The target is 7,8-dihydroneopterin aldolase from an unclassified Bacteroidota.

Target sequence: MGLIEIEDIEVFAYHGCTESEKIIGGNFIVDISYKYNSAKAEENDDITLAVNYQDITNIAREEMRQTSNLIEHVCKRIFDKIKLKYNKNISYLKVTISKKNPPVGGFVKNVKFTKEENI

Starting binder: QSLYQRMYDALVEAYRENGGRFSEKALIKIYKEFKKEYGDEEAEELSQYLDRQVYRVAEDEEEERRRQ

Predicted structure:
Amino acid sequence: MGLIEIEDIEVFAYHGCTESEKIIGGNFIVDISYKYNSAKAEENDDITLAVNYQDITNIAREEMRQTSNLIEHVCKRIFDKIKLKYNKNISYLKVTISKKNPPVGGFVKNVKFTKEENI
Amino acid sequence: QSLYQRMYDALVEAYRENGGRFSEKALIKIYKEFKKEYGDEEAEELSQYLDRQVYRVAEDEEEERRRQ
């Protein structure tokens, strides 16, 4: 089993419940990790035997362009779409959405939500 | 005076007037004023710049306070 880690997918989006989030928007980071049986791809140097991380990145970018109120909801949409497409090829999936909050009253600097499953 | 310096100055003023913090209302007001001036086509770029300047102002003002 091989592990692929896609780190720091940066997406500008309007996710959130607050007026500022809906009007101004913000920067989000998506991190994705998955495991698949990579032995044949490793041996044969053949991209058709791999689970293509570019396709998974594109799924994340497309879903992040659809506004959700909660980062949990957009995380679930990304997770479910990847799982639906690759459930026969991957054995593990982890999706993390990171939101960097501005320094306003009751300030929390960074918020992350992670959905993770053995498949 | 550049867009960046004018927005930074506006953010500093808002930060100081609100007791060393930003309010959601103040950030929206500043965003809308600068968006109106510089056009809708640059809205995403303006938002990303505003986000960076908000953190820069908070950091600079905290550093200034520590020196006093």
């Amino acid at each position: 089993m091989g592990l692929i880690e896609i780190e720091d997918i940066e997406v500008f989006a309007y996710h959130g419940c607050t007026e500022s989030e809906k009007i101004i928007g913000g920067n989000f980071i998506v991190d994705i990790s998955y495991k698949y049986n990579s032995a044949k791809a490793e041996e044969n140097d053949d991209i058709t035997l791999a689970v293509n991380y570019q396709d998974i990145t594109n799924i994340a970018r497309e879903e992040m362009r659809q506004t959700s109120n909660l980062i949990e909801h957009v995380c679930k949409r990304i997770f479910d779409k990847i799982k639906l497409k690759y459930n026969k090829n991957i054995s593990y999936l982890k999706v993390t959405i990171s939101k960097k909050n501005p320094p306003v009253g009751g300030f929390v600097k960074n918020v992350k939500f992670t959905k993770e499953e053995n498949i | 005076q550049s867009l960046y310096q004018r927005m930074y100055d506006a953010l500093v003023e808002a930060y100081r007037e609100n007791g060393g913090r930003f309010s959601e209302k103040a950030l929206i007001k500043i965003y809308k004023e600068f968006k109106k001036e510089y056009g809708d086509e640059e809205a995403e770029e303006l938002s990303q710049y505003l986000d960076r300047q908000v953190y820069r102002v908070a950091e600079d003002e905290e550093e200034e306070r520590r020196r006093q």

All structures and binding outcomes here are computational predictions, and none comes from an assay.

## Variant 1

What does Y31F + E44D do to the starting binder?

Result: Predicted affinity decreases, and the starting design remains the incumbent. Binder Tyr31, in helix 2, rests against target Ile23 and Ile24, while binder Glu44, in helix 3, meets target Phe12. Removing the hydroxyl and shortening the acid leaves no reliable binding pose, so the cause is uncertain.

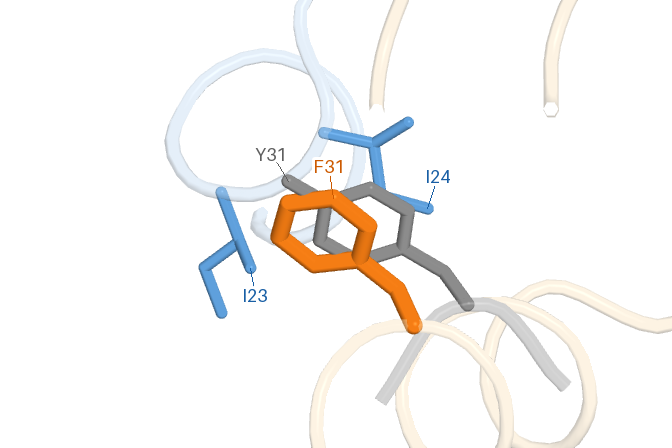
Y31F beside target Ile23 and Ile24, with the old side chain gray, the new one orange and target residues blue. Only one of the repeated predictions is pictured each time, with dashes for its possible hydrogen bonds; the text goes by what most predictions agree on, which may be fewer bonds.

## Variant 2

How does K35R + D51H fare?

Result: It is superior by the score and becomes the incumbent. In helix 3, Asp51 only brushes target Asn27, whereas His51 lies against target Pro102. In helix 2, Arg35 grazes target Ile23, where lysine had no stable contact. A ring meeting proline is a plausible benefit, though neither substitution is tested alone.

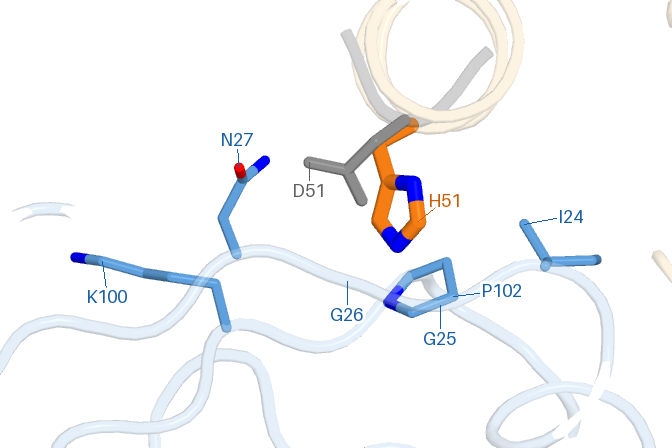
D51H with target Ile24, Gly25, Gly26, Asn27, Lys100 and Pro102.

## Variant 3

What follows from E44L + Y55W, both in helix 3?

Result: Predicted affinity decreases sharply. Leu44 still meets target Phe12, but Trp55 loses the tyrosine's hydrogen bond to the target Asn101 backbone and its contacts with Pro102 and Pro103. Binder His51 also leaves Pro102, and binder Gln48 loses its hydrogen bond to target Asn27. The larger ring may fit this loop poorly.

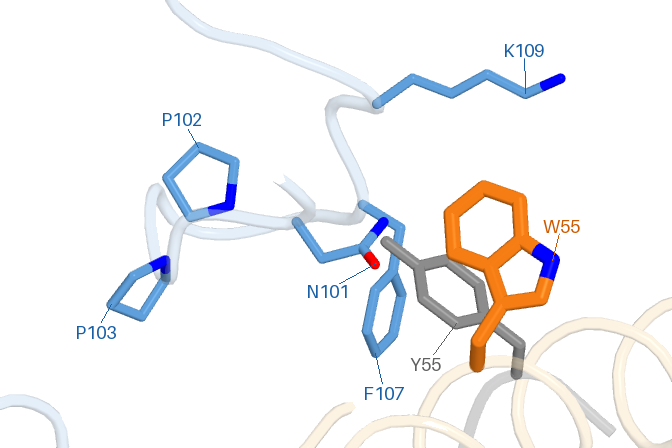
Y55W with target Asn101, Pro102, Pro103, Phe107 and Lys109.

## Variant 4

What happens with E44L + S47V?

Result: The variant is far inferior by the score, and its placement is uncertain. The incumbent's Ser47, in helix 3, nestles against target Phe12 and Ile24 and hydrogen-bonds to the Ile24 backbone. Valine's side chain cannot make that bond, which may compound any cost of Leu44.

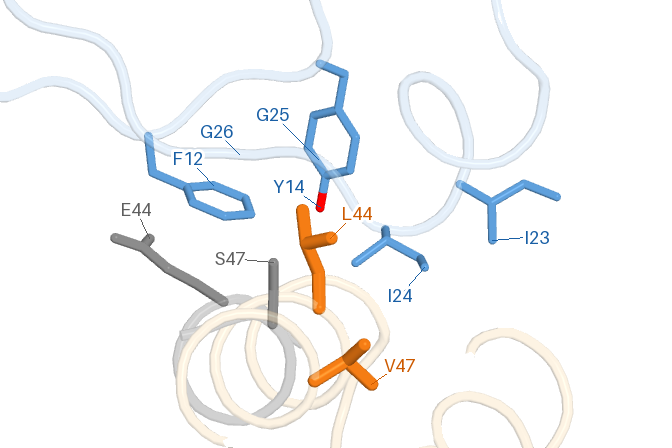
E44L + S47V laid onto the earlier pose, with target Phe12, Tyr14 and Ile23 to Gly26.

## Variant 5

How does E42A + R56Q compare?

Result: Predicted affinity increases, and both substitutions are carried forward. These helix 3 positions have no lasting contact with the target before or after, so the contacts do not explain the gain.

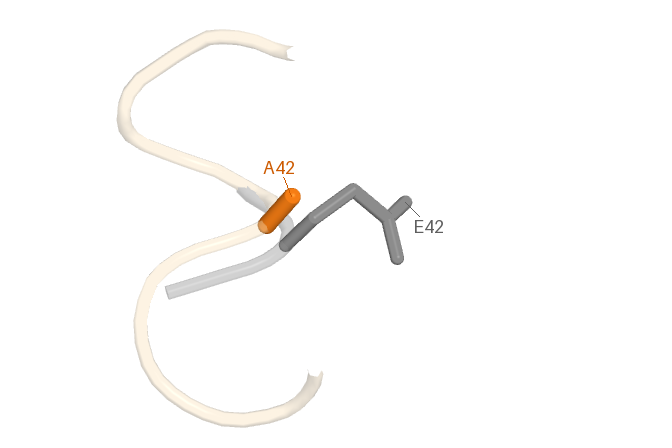
E42A, with no target residue near enough to draw.

## Variant 6

What is the effect of E24F + E44P?

Result: A large decrease in predicted affinity follows, with no dependable pose. Binder Glu24, in helix 2, hydrogen-bonds to target Thr18 and Ser20, which a phenylalanine side chain cannot do. Proline at 44 may also distort helix 3.

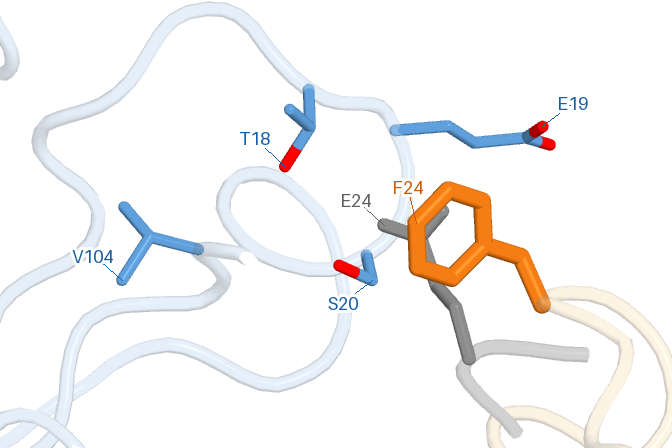
E24F with target Thr18, Glu19, Ser20 and Val104.

## Variant 7

What about E24T + L50I?

Result: By the score it is much inferior, and no convincing pose emerges. Threonine is polar but probably too short to reproduce the hydrogen bonds of Glu24. Binder Leu50 only grazes target Ile24, though isoleucine's branching near the backbone could disturb helix 3.

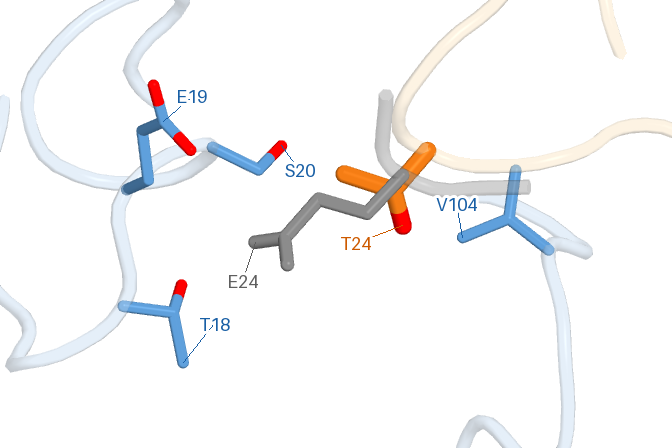
E24T with target Thr18, Glu19, Ser20 and Val104.

## Variant 8

What comes of L27I + R35A, both in helix 2?

Result: Predicted affinity decreases greatly. Leu27 lightly touches target Ile24 and Val104; Ile27 settles on Val104, and Ala35 gives up arginine's faint contact with target Ile23. The binder shifts, gaining a salt bridge from its Lys32 to target Glu19, but its Tyr31 leaves Ile24 and Lys32 leaves Ile23. The new contacts apparently do not repay those losses.

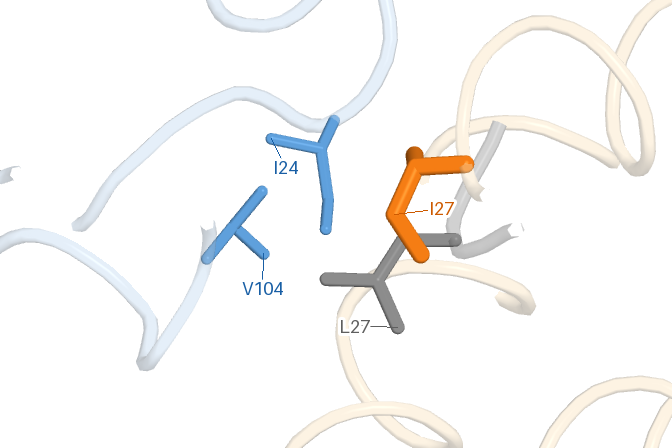
L27I with target Ile24 and Val104.

## Variant 9

How does the binder respond to L27F + E44G?

Result: It is markedly inferior by the score and cannot be placed with confidence. Phenylalanine may crowd the space by target Ile24 and Val104, while glycine removes the side chain that meets target Phe12 and tends to loosen helices.

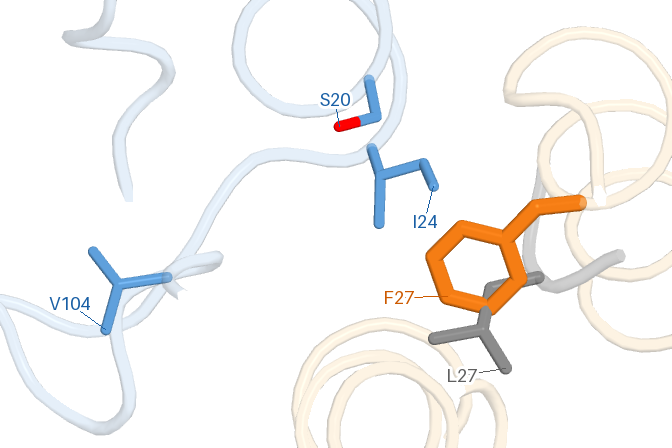
L27F with target Ser20, Ile24 and Val104.

## Variant 10

What does A43E + E44A do in helix 3?

Result: Predicted affinity decreases steeply. Glu43 merely skims target Tyr14, as alanine did, and Ala44 keeps only a glancing contact with target Phe12. Binder Gln48 also loses its hydrogen bond to target Asn27. A glutamate one position earlier seems unable to stand in for Glu44.

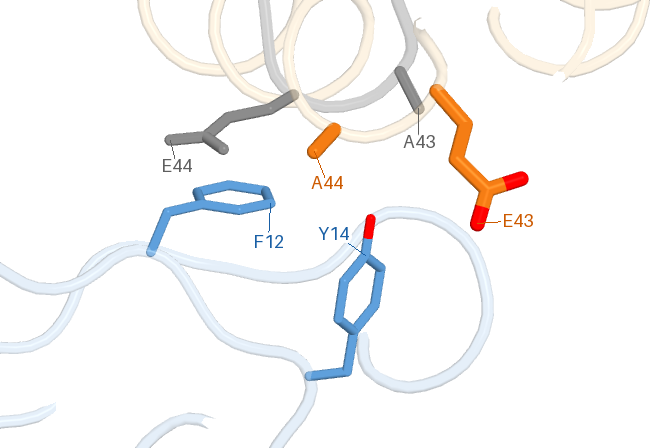
A43E + E44A with target Phe12 and Tyr14.

## Variant 11

And A43Y + E44R, at the same positions?

Result: This variant is far inferior by the score, with no trustworthy pose. It adds bulk beside target Tyr14 and reverses the charge beside target Phe12, and either could be responsible.

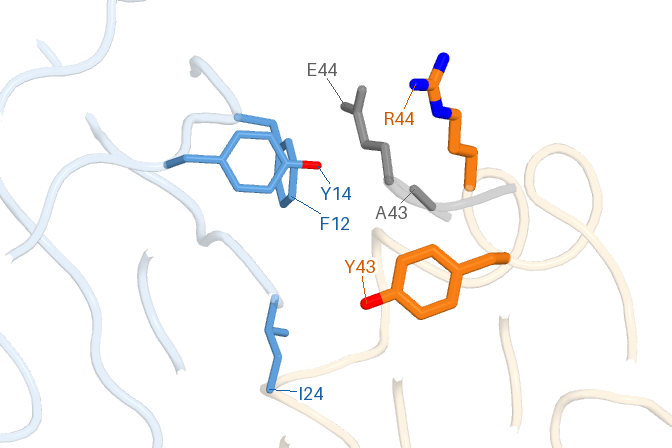
A43Y + E44R laid onto the earlier pose, with target Phe12, Tyr14 and Ile24.

## Variant 12

Where does Y31V + Q48K lead?

Result: Predicted affinity increases, making this the incumbent. Val31 keeps target Ile23 but releases Ile24, which binder Ile28 now contacts. Lys48, in helix 3, trades glutamine's hydrogen bond to target Asn27 for contact with Phe12, a ring that suits lysine's long hydrocarbon stem.

Binder Lys32 gains a salt bridge to target Glu19 and binder Glu44 a hydrogen bond to target Tyr14, while binder Glu24 loses its bonds to target Thr18 and the Ser20 backbone. The interface may fit better overall, but neither substitution can be credited alone.

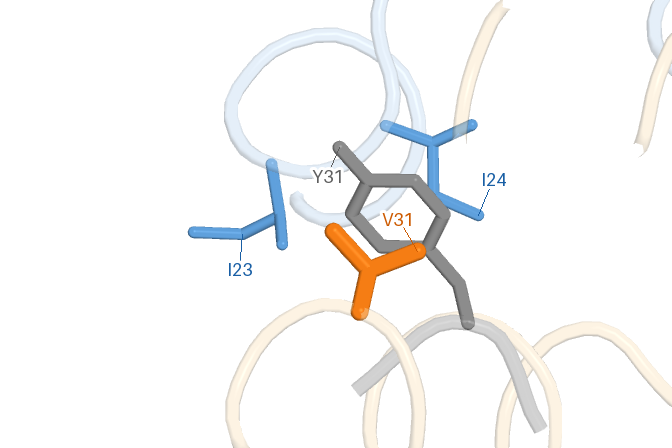
Y31V with target Ile23 and Ile24.

## Variant 13

What changes with M7K + S47G?

Result: The variant is inferior by the score. Position 7, in helix 1, stays clear of the target. Gly47 loses serine's hydrogen bond to the target Ile24 backbone and hardly reaches Phe12 or Ile24. Binder Leu27 and Leu50 also lose hydrophobic contacts, and gains elsewhere seem not to compensate.

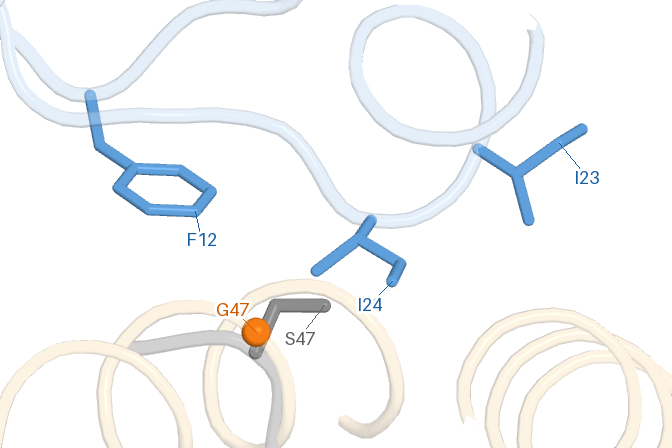
S47G with target Phe12, Ile23 and Ile24.

## Variant 14

How does S47E + L50F turn out?

Result: Predicted affinity decreases substantially, and the pose is unresolved. The incumbent's Ser47 sits against target Phe12 and Ile24, and its Leu50 against target Ile24 and Pro103. A charged group and a bulky ring may overfill this largely hydrophobic patch.

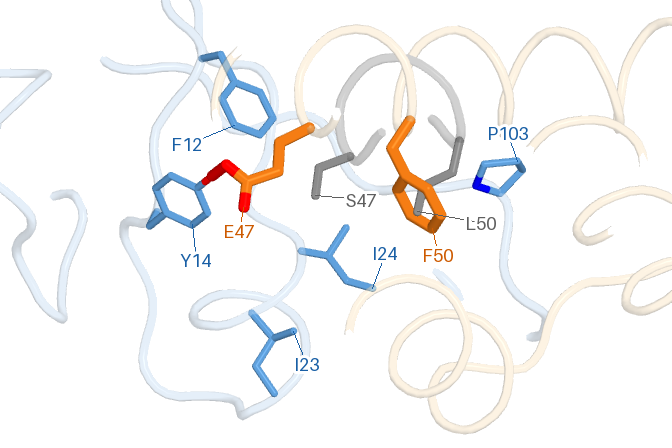
S47E + L50F with target Phe12, Tyr14, Ile23, Ile24 and Pro103.

## Variant 15

What does E44M + H51M bring?

Result: The score ranks it far inferior to the incumbent. Met44 keeps target Phe12 but loses Tyr14, hydrogen bond included. His51 touches target Phe12, Pro102 and Pro103 and hydrogen-bonds to the Gly25 backbone; Met51 retains only Pro102. Both sites appear to need polar groups as well as packing.

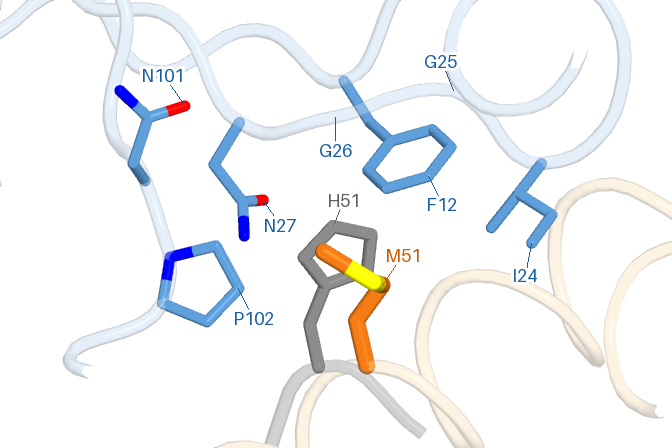
H51M with target Phe12, Ile24 to Asn27, Asn101 and Pro102.

## Variant 16

What is the outcome of L27H + L50M?

Result: There is a large decrease in predicted affinity. His27 meets target Ile24 in place of Pro103 and Val104, Met50 loses leucine's hold on Ile24 and Pro103, and binder His51 also leaves Pro103. Leucine's shape and nonpolar surface probably suit this patch better.

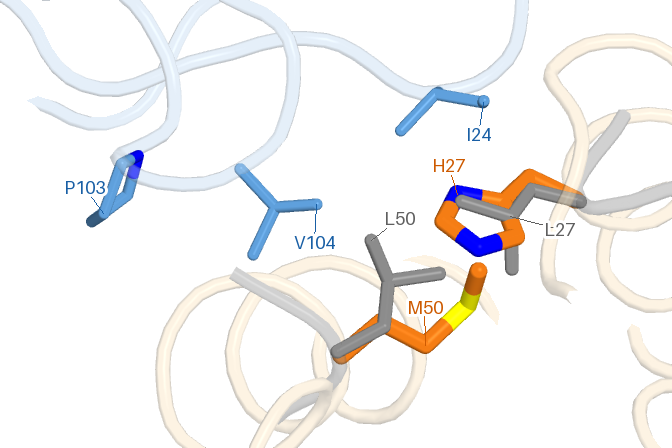
L27H + L50M with target Ile24, Pro103 and Val104.

## Variant 17

How does F22M + E24D perform?

Result: It is inferior by the score. Met22, in a binder loop, loses phenylalanine's light touch on target Val104, and the shorter Asp24 no longer holds target Ser20. Binder Leu27 and Leu50 lose contacts too. Keeping the charge at 24 may not be enough without glutamate's reach.

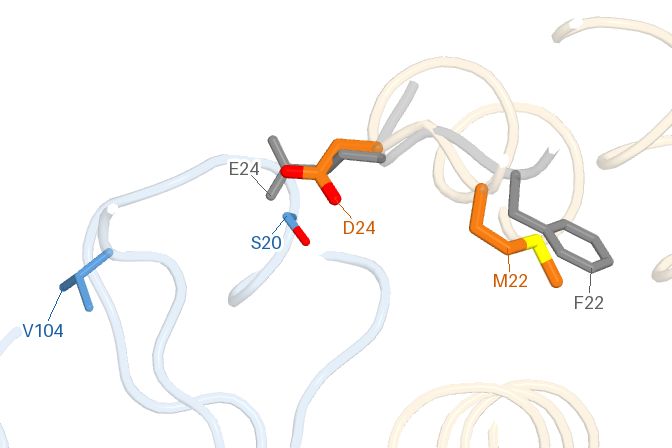
F22M + E24D with target Ser20 and Val104.

## What the predictions favor

The best design is variant 12, which carries Y31V + K35R + E42A + Q48K + D51H + R56Q. It is far superior to the start by the score, and its modelled interface is confident.

Final binder: QSLYQRMYDALVEAYRENGGRFSEKALIKIVKEFRKEYGDEAAEELSKYLHRQVYQVAEDEEEERRRQ

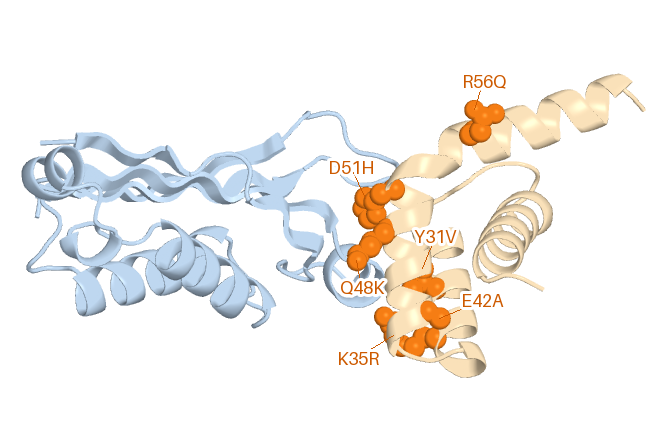
The final complex, with the target pale blue, the binder pale orange and side chains that differ from the start as orange spheres.

The predictions favor aliphatic side chains over the target's hydrophobic ridge: binder Ile28 and Val31 on Ile23, Ile28 and Leu50 on Ile24, and Leu27 and Leu50 on the loop at Pro103 and Val104. At the polar edge, binder Glu24 reaches target Ser20 and Lys32 pairs with target Glu19.

Around target Phe12, they favor side chains that both pack and hydrogen-bond: Glu44 to Tyr14, a small Ser47 to the Ile24 backbone, and His51 to the Gly25 backbone, with its ring against Pro102 and Pro103. Binder Lys48 adds further packing on Phe12.

They disfavor replacing binder Glu24, Leu27, Glu44, Ser47 or Leu50, and putting methionine at 51 or tryptophan at 55. Every variant with such a substitution has lower predicted affinity, though substitutions always come in pairs, so each position's share is an inference.